# A minibinder against a flavin reductase family protein

Our starting design is a 93-residue helical minibinder that rests mainly with its second and third helices against the target, a flavin reductase family protein from Victivallales. Every structure here is predicted, and every change in binding is a computational model's assessment, with nothing measured.

Target sequence: MEQDVKTEWMEISPEEFRCDAFQVWGDNWLALAAGDFEEKRFNAMTVGWGFFGTMWAAPAVMVVVRPQRYTLEFLDEYSSFTLSAFAPEHREKLAFIGKHSGRGMPDKLAQAGLTPCAAKQVAAPAFREAELVLECRKTYRGQFTGKEFLEKSLVSRMYPERDFHVFLLGEVVRIAGVSKYVKP

Starting design: SEEEKAKERAEKRLKAAEAMVKAAEEMLEGKGNYADKEFDVMAPAYDFPDLKRAFRKFIREAVILPDPKGVVEKALEKFKKLREEAEEEVKKN

Computed backbone of the complex, before any changes:
Amino acid sequence: MEQDVKTEWMEISPEEFRCDAFQVWGDNWLALAAGDFEEKRFNAMTVGWGFFGTMWAAPAVMVVVRPQRYTLEFLDEYSSFTLSAFAPEHREKLAFIGKHSGRGMPDKLAQAGLTPCAAKQVAAPAFREAELVLECRKTYRGQFTGKEFLEKSLVSRMYPERDFHVFLLGEVVRIAGVSKYVKP
Amino acid sequence: SEEEKAKERAEKRLKAAEAMVKAAEEMLEGKGNYADKEFDVMAPAYDFPDLKRAFRKFIREAVILPDPKGVVEKALEKFKKLREEAEEEVKKN
Repeated sequence: MEQDVKTEWMEISPEEFRCDAFQVWGDNWLALAAGDFEEKRFNAMTVGWGFFGTMWAAPAVMVVVRPQRYTLEFLDEYSSFTLSAFAPEHREKLAFIGKHSGRGMPDKLAQAGLTPCAAKQVAAPAFREAELVLECRKTYRGQFTGKEFLEKSLVSRMYPERDFHVFLLGEVVRIAGVSKYVKP
Repeated sequence: SEEEKAKERAEKRLKAAEAMVKAAEEMLEGKGNYADKEFDVMAPAYDFPDLKRAFRKFIREAVILPDPKGVVEKALEKFKKLREEAEEEVKKN
């Protein structure tokens, strides 16, 4: 199943992948999806905090999820996840899924106007509307603890209810997208 | 149309400025965590990099201070001015 984007969709090697990291995460946001598309059991949420990098000699991502998020149940039950980026015309869809829980709104992806589809290398879904997808296999799960914060005000200001983010590392096993994500 | 796009953009900017004011007011009242306030502002401010930078800078400054009240009050004054400017832009369109 091909993506709906008008520009050419291509496979991107980790060595040729490029993005404006602070804009992609903090300004544009990403959809984090987990589960199994063929089982029709999956969920997604908007993320704006995370990292692209290298870990254990492989291309990797780190995402963070509060422990009460419905998507974390899927991340814990299944072995993979995807990260998807979208052109600005889809910004309201990301805002929508970031504000609504799939637990209370099982059809939230359809209501947002997002169309799940099969990913190529992992069971977690991708989206037809995306302009970039990273398909990831989970490698490590941890959780921030209060005593490890060197800047203690982060605990009081970002975690007054002590719901510290779970973090998940994933190995990137496929990157695909439009040409703006490819080195010139 | 260009006129319809200009009107929509002015109204969206006003909504973003209103979210910034509301977030700062709630922070003065001690309501909620700073991450929720960031999300509430970043969603309506999606298309306005200057507003996102201003709010993000404010959050970073407020997070690190032992008592952020003065920083929040100054930010609220700035955000109210941004709201006034956005209201005037909506009236022009």

Binder helix 2 lies across the target's W29 and W49 and reaches its R91. Helix 3 forms salt bridges with target D27, while the end of that helix and the following loop offer backbone hydrogen bonds to target R157.

## The contact faces of helices 2 and 3

We begin with A35L in helix 2, where the alanine rests against target W49. The variant underperforms the starting design in silico. It has no reliable pose, so we can only suspect that leucine is too bulky here.

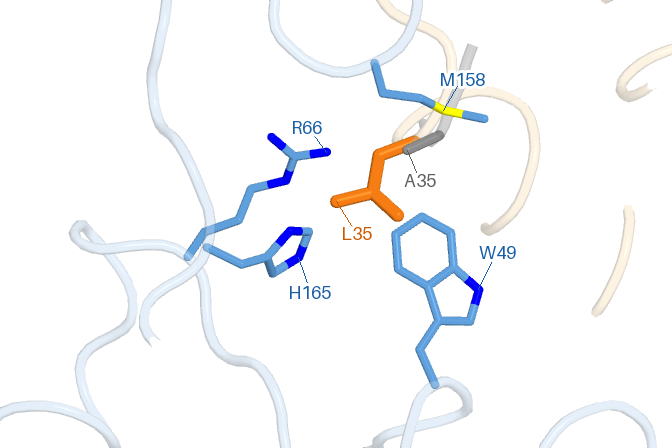
A35L, overlaid on the earlier pose, with the old side chain gray, the new one orange and target W49, R66, M158 and H165 blue. The close-ups each come from a single predicted structure, whose polar contacts are dashed; the description keeps to bonds found in a majority of the models.

Next is E38K+A62E. Binder E38 only grazes target W49, and the backbone of A62, in helix 3, hydrogen-bonds to target R157. The pair comes out behind in the prediction. With no dependable placement, we cannot say which charge change matters.

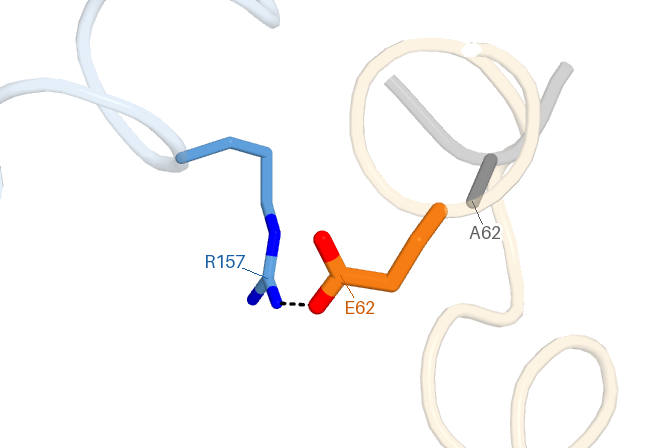
A62E beside target R157.

E38R+F39L changes that same glutamate along with F39, which nestles against target W29, G98 and K99. This is a poorer predicted binder than the start. Its pose is uncertain, but leucine may cover that patch less well than a flat ring.

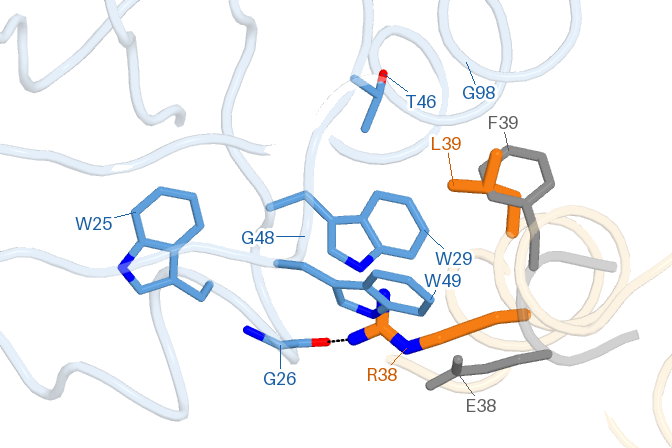
E38R+F39L among target residues including W29, W49 and G98.

In helix 3, K52H+V63D replaces a lysine paired with target D27 and a valine that touches target L154 and hydrogen-bonds through its backbone to S153 and R157. The variant scores below the start and has no settled pose. A weakened salt bridge or a charge beside leucine could be responsible.

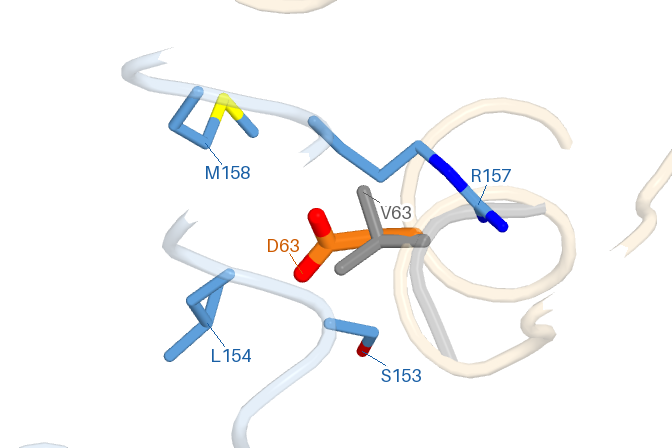
V63D, overlaid on the earlier pose, with target S153, L154, R157 and M158.

Y46A removes a helix 2 ring that leans on target N28 and R91. The result is inferior by the score. No trustworthy contacts emerge, though this lone mutation suggests that the ring supplies useful surface.

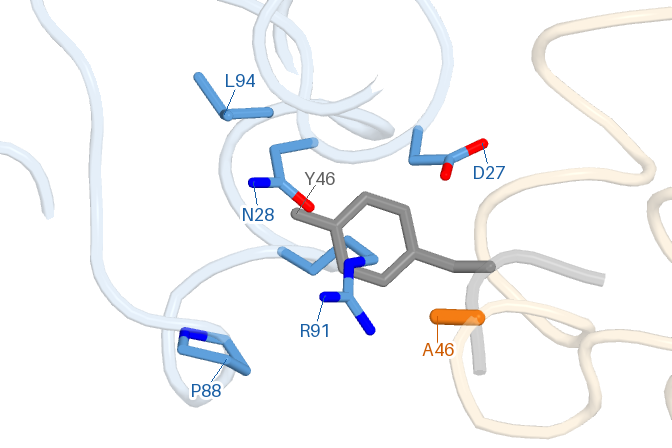
Y46A near target N28, P88 and R91.

Y46T+V63Q puts threonine in place of that ring and glutamine in place of the valine beside target L154. It underperforms the start in silico. The binding arrangement is unresolved; plausibly, threonine is also too short to stand in for tyrosine, though glutamine may contribute.

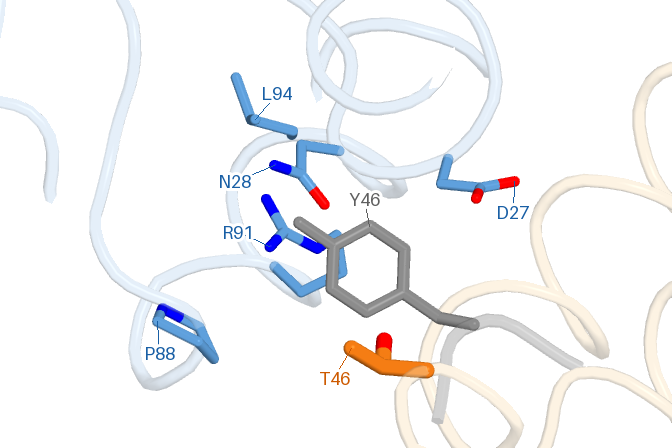
Y46T near target N28, P88 and R91.

E38R+K52G alters the glutamate near target W49 and the lysine that pairs with target D27. The prediction puts it behind the start, which remains the best design so far. We have no reliable pose, but glycine cannot form the salt bridge and may loosen the helix.

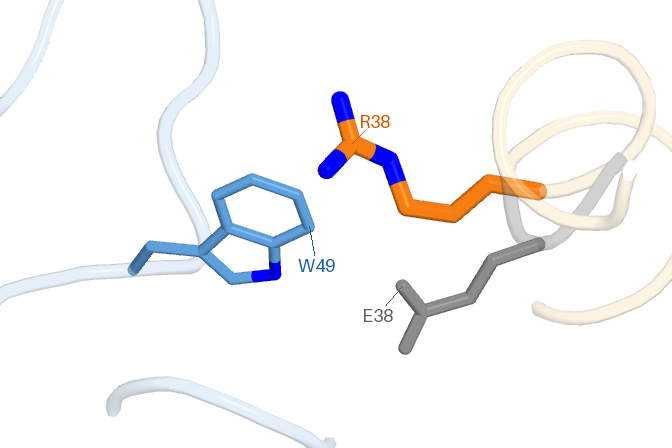
E38R beside target W49.

## Around target M158, E151 and R91

Now consider I59F, at a helix 3 position with no consistent target contact. This variant scores far above the start. The phenylalanine reaches target M158, and rings sit well against methionine, so the likely gain is nonpolar contact beyond isoleucine's reach. We carry I59F forward.

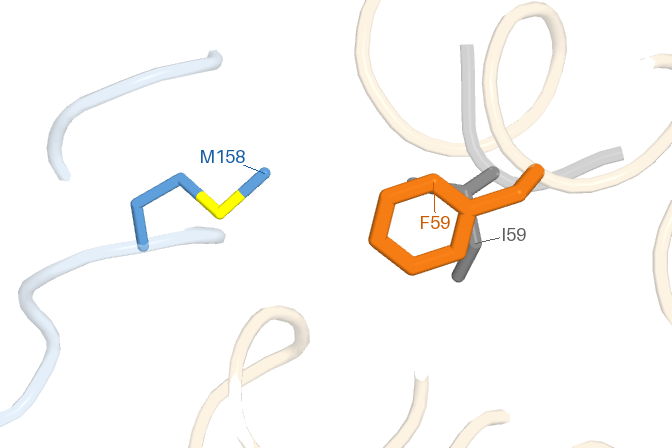
I59F beside target M158.

On that background comes Y34W+Y46F+I64H. Here binder Y34 lies against target R157 and M158; Y46 touches target D27, P88 and R91 and hydrogen-bonds to N28; I64 touches target E151. The combination outperforms the best design so far in silico.

Binder W34 keeps a backbone hydrogen bond and packing with target R157, while F46 retains only target R91. H64 adds hydrogen bonds to target E151 and, through its backbone, S153. Histidine may suit this polar edge better than isoleucine, but no mutation is isolated. All three stay.

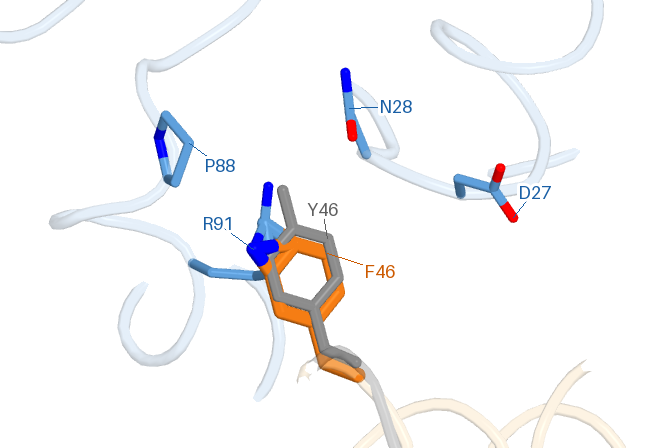
Y46F with target D27, N28, P88 and R91.

## The target's tryptophans and the R157 region

N33D+F39W+L65Q changes a loop residue touching target M158 and P160, the ring over target W29, A95 and G98, and a loop residue whose backbone binds target R157. It is a poorer predicted binder than the best design so far. D33 pairs with target R66 but approaches the target's negative D163, and W39 adds target T46. Elsewhere, binder K52 loses its salt bridge and V63 its bond to target S153, costs that may outweigh the gains.

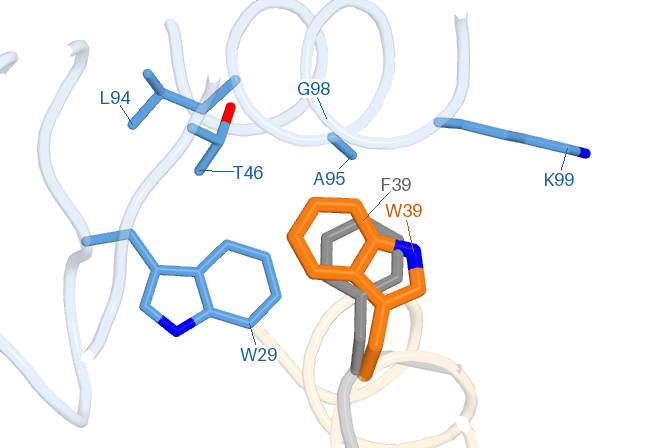
F39W with target W29, T46, A95 and G98.

A35L+V63W enlarges the alanine on target W49 and the valine against target R157. The variant comes out behind in the prediction. Yet L35 now also reaches target R66, M158, Y159 and H165, and W63 spreads over target E151, L154, R157 and M158. These contacts do not explain the result, although crowding is possible.

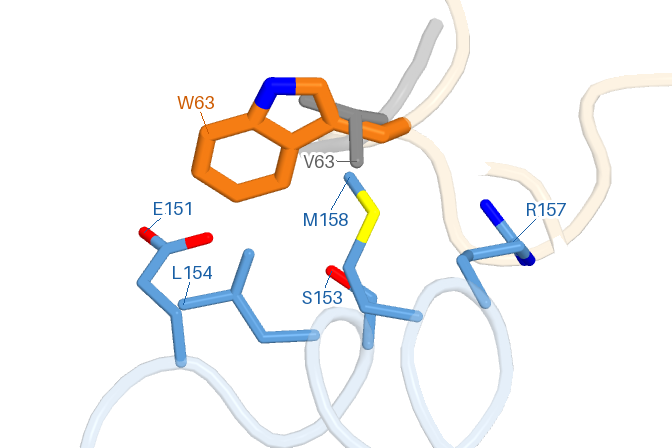
V63W with target E151, L154, R157 and M158.

With F39Q+H64N+P68Q, we change the ring on target W29, the histidine bonded to target E151, and a helix 4 proline against target R157. This scores far below the best design so far. Q39 still meets target W29 and hydrogen-bonds to the backbone of G98, and Q68 keeps the proline's partner, but N64 merely brushes target R157. Losing both the aromatic face and the histidine's bonds probably hurts.

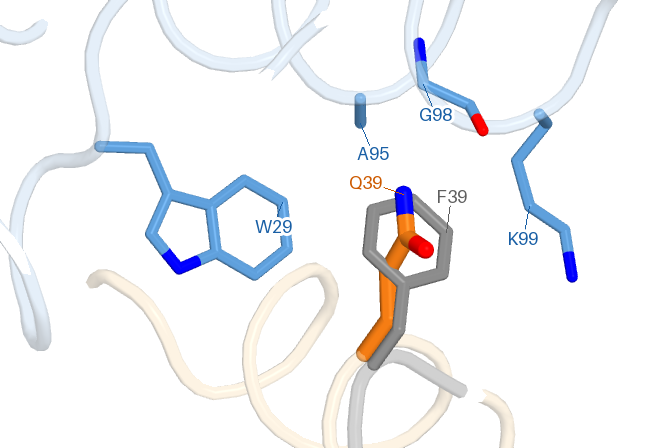
F39Q with target W29, A95, G98 and K99.

A43V+A62D replaces two alanines, the first against target W29 and the second backbone-bonded to target R157. By the score, it is greatly inferior. V43 adds target A95, but D62 makes no lasting contact, and the backbones of binder V63 and L65 lose bonds to target S153 and R157, respectively. Either larger side chain might disturb how the end of helix 3 sits.

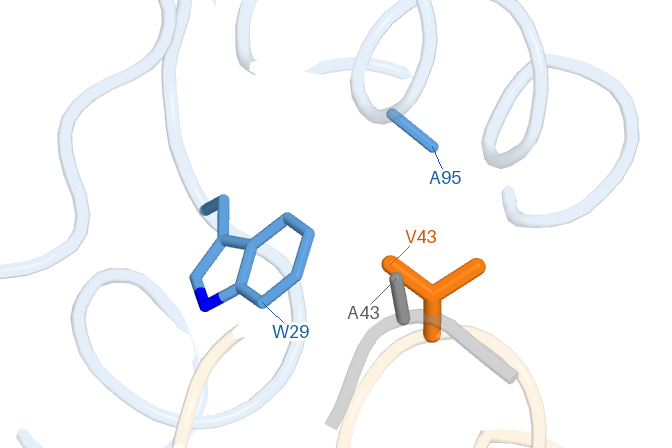
A43V beside target W29 and A95.

W34Y+A35D+F46Y restores the tyrosines at positions touching target R157 and R91, and puts a charge where alanine meets target W49. It underperforms the best design so far in silico. D35 bonds with target R66 and H165, and Y46 with target N28. However, Y34 lacks the backbone bond to target R157, and F59 leaves target M158. The new polar contacts may come at the expense of that region's fit.

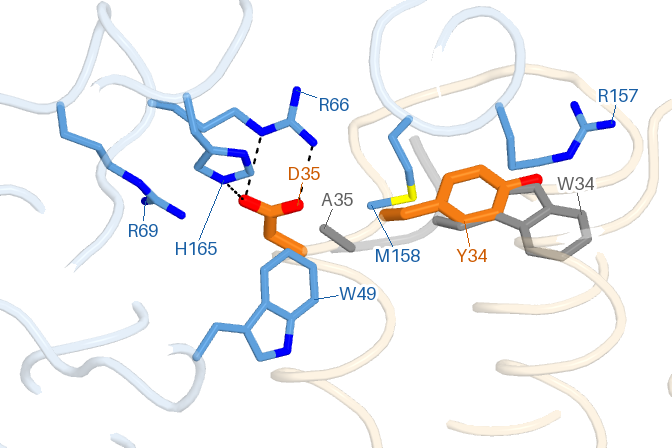
W34Y+A35D with target W49, R66, R157, M158 and H165.

N33W+F39V+K52N involves the loop residue by target M158 and P160, the ring on target W29, and the lysine paired with target D27. The prediction places it far behind. The binder shifts: W33 finds no steady partner, V39 leaves target W29 and sits by T46 and G98, N52 only skims the surface, and binder W34 loses target R157. Several anchors seem to fail together.

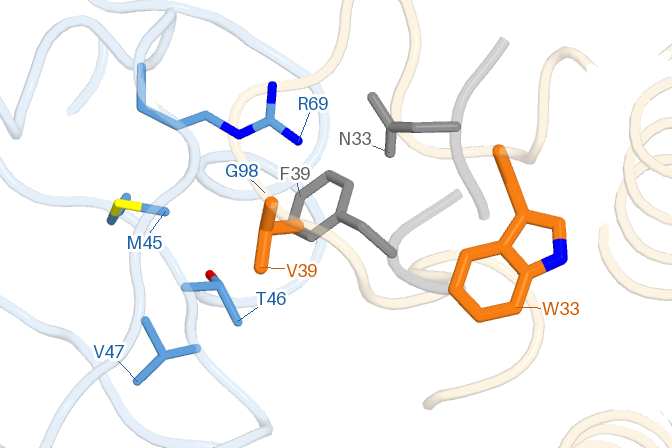
N33W+F39V, with the old binder overlaid on the new pose, near target T46, R69 and G98.

## The ends of helices 2 and 3

In F46Y+D47W, the phenylalanine touches target R91, while the aspartate has no stable contact in the best design so far. The variant is a better predicted binder. Y46 meets target D27, P88 and R91, and W47 also lies against target P88 and R91. Proline and arginine both offer good surfaces for rings, which may explain the gain, although tryptophan is never tested alone. We keep both mutations.

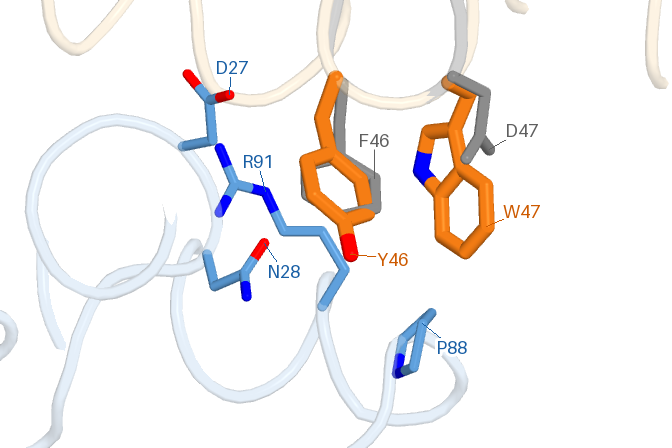
F46Y+D47W with target D27, N28, P88 and R91.

R53K+V63P+H64F changes an arginine without a regular target partner, the valine backbone-bonded to target S153 and R157, and the histidine bonded to target E151. It scores far below the best design so far. K53 remains unengaged, and F64 touches target E151 without hydrogen-bonding. P63 keeps the bond to target S153, but binder positions 63, 65 and 66 lose theirs to target R157. Proline plausibly distorts this turn.

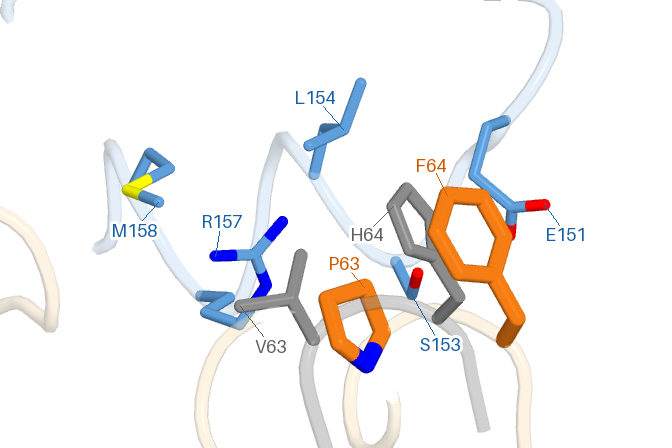
V63P+H64F with target E151, S153, R157 and M158.

## The whole interface

The best design overall is Y34W+D47W+I59F+I64H, with position 46 back at tyrosine. It far outperforms the start in silico, and its interface is predicted with confidence.

Final design: SEEEKAKERAEKRLKAAEAMVKAAEEMLEGKGNWADKEFDVMAPAYWFPDLKRAFRKFFREAVHLPDPKGVVEKALEKFKKLREEAEEEVKKN

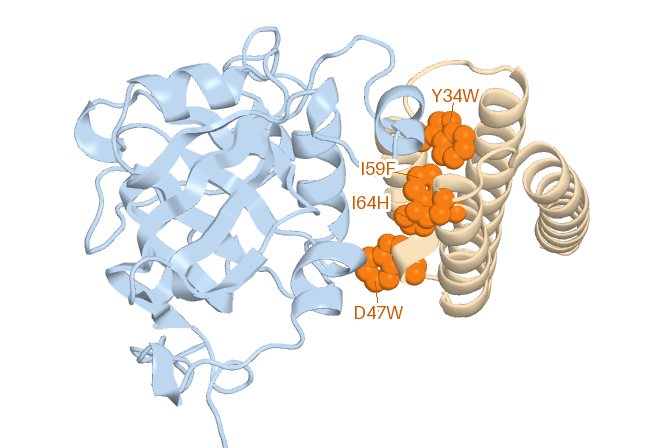
The final complex, with the target pale blue, the binder pale orange and side chains that differ from the start as orange spheres.

So what does this target want? The predictions favor aromatic side chains on the binder: F59 against target M158, which is the clearest single gain; rings at 46 and 47 against target P88 and R91; F39 over target W29; and W34 along target R157. They also favor polar partners, with H64 facing target E151 and K52 and R56 facing target D27. Much of this evidence comes from combined mutations, and R56 is never varied.

The predictions also favor small residues at binder positions 35, 43 and 62, and a backbone from 62 to 66 that stays hydrogen-bonded to target R157. They argue against removing the rings at 39 and 46, giving up the charge at 52, putting proline, bulky or polar residues at 63, and adding contacts at the price of that backbone fit.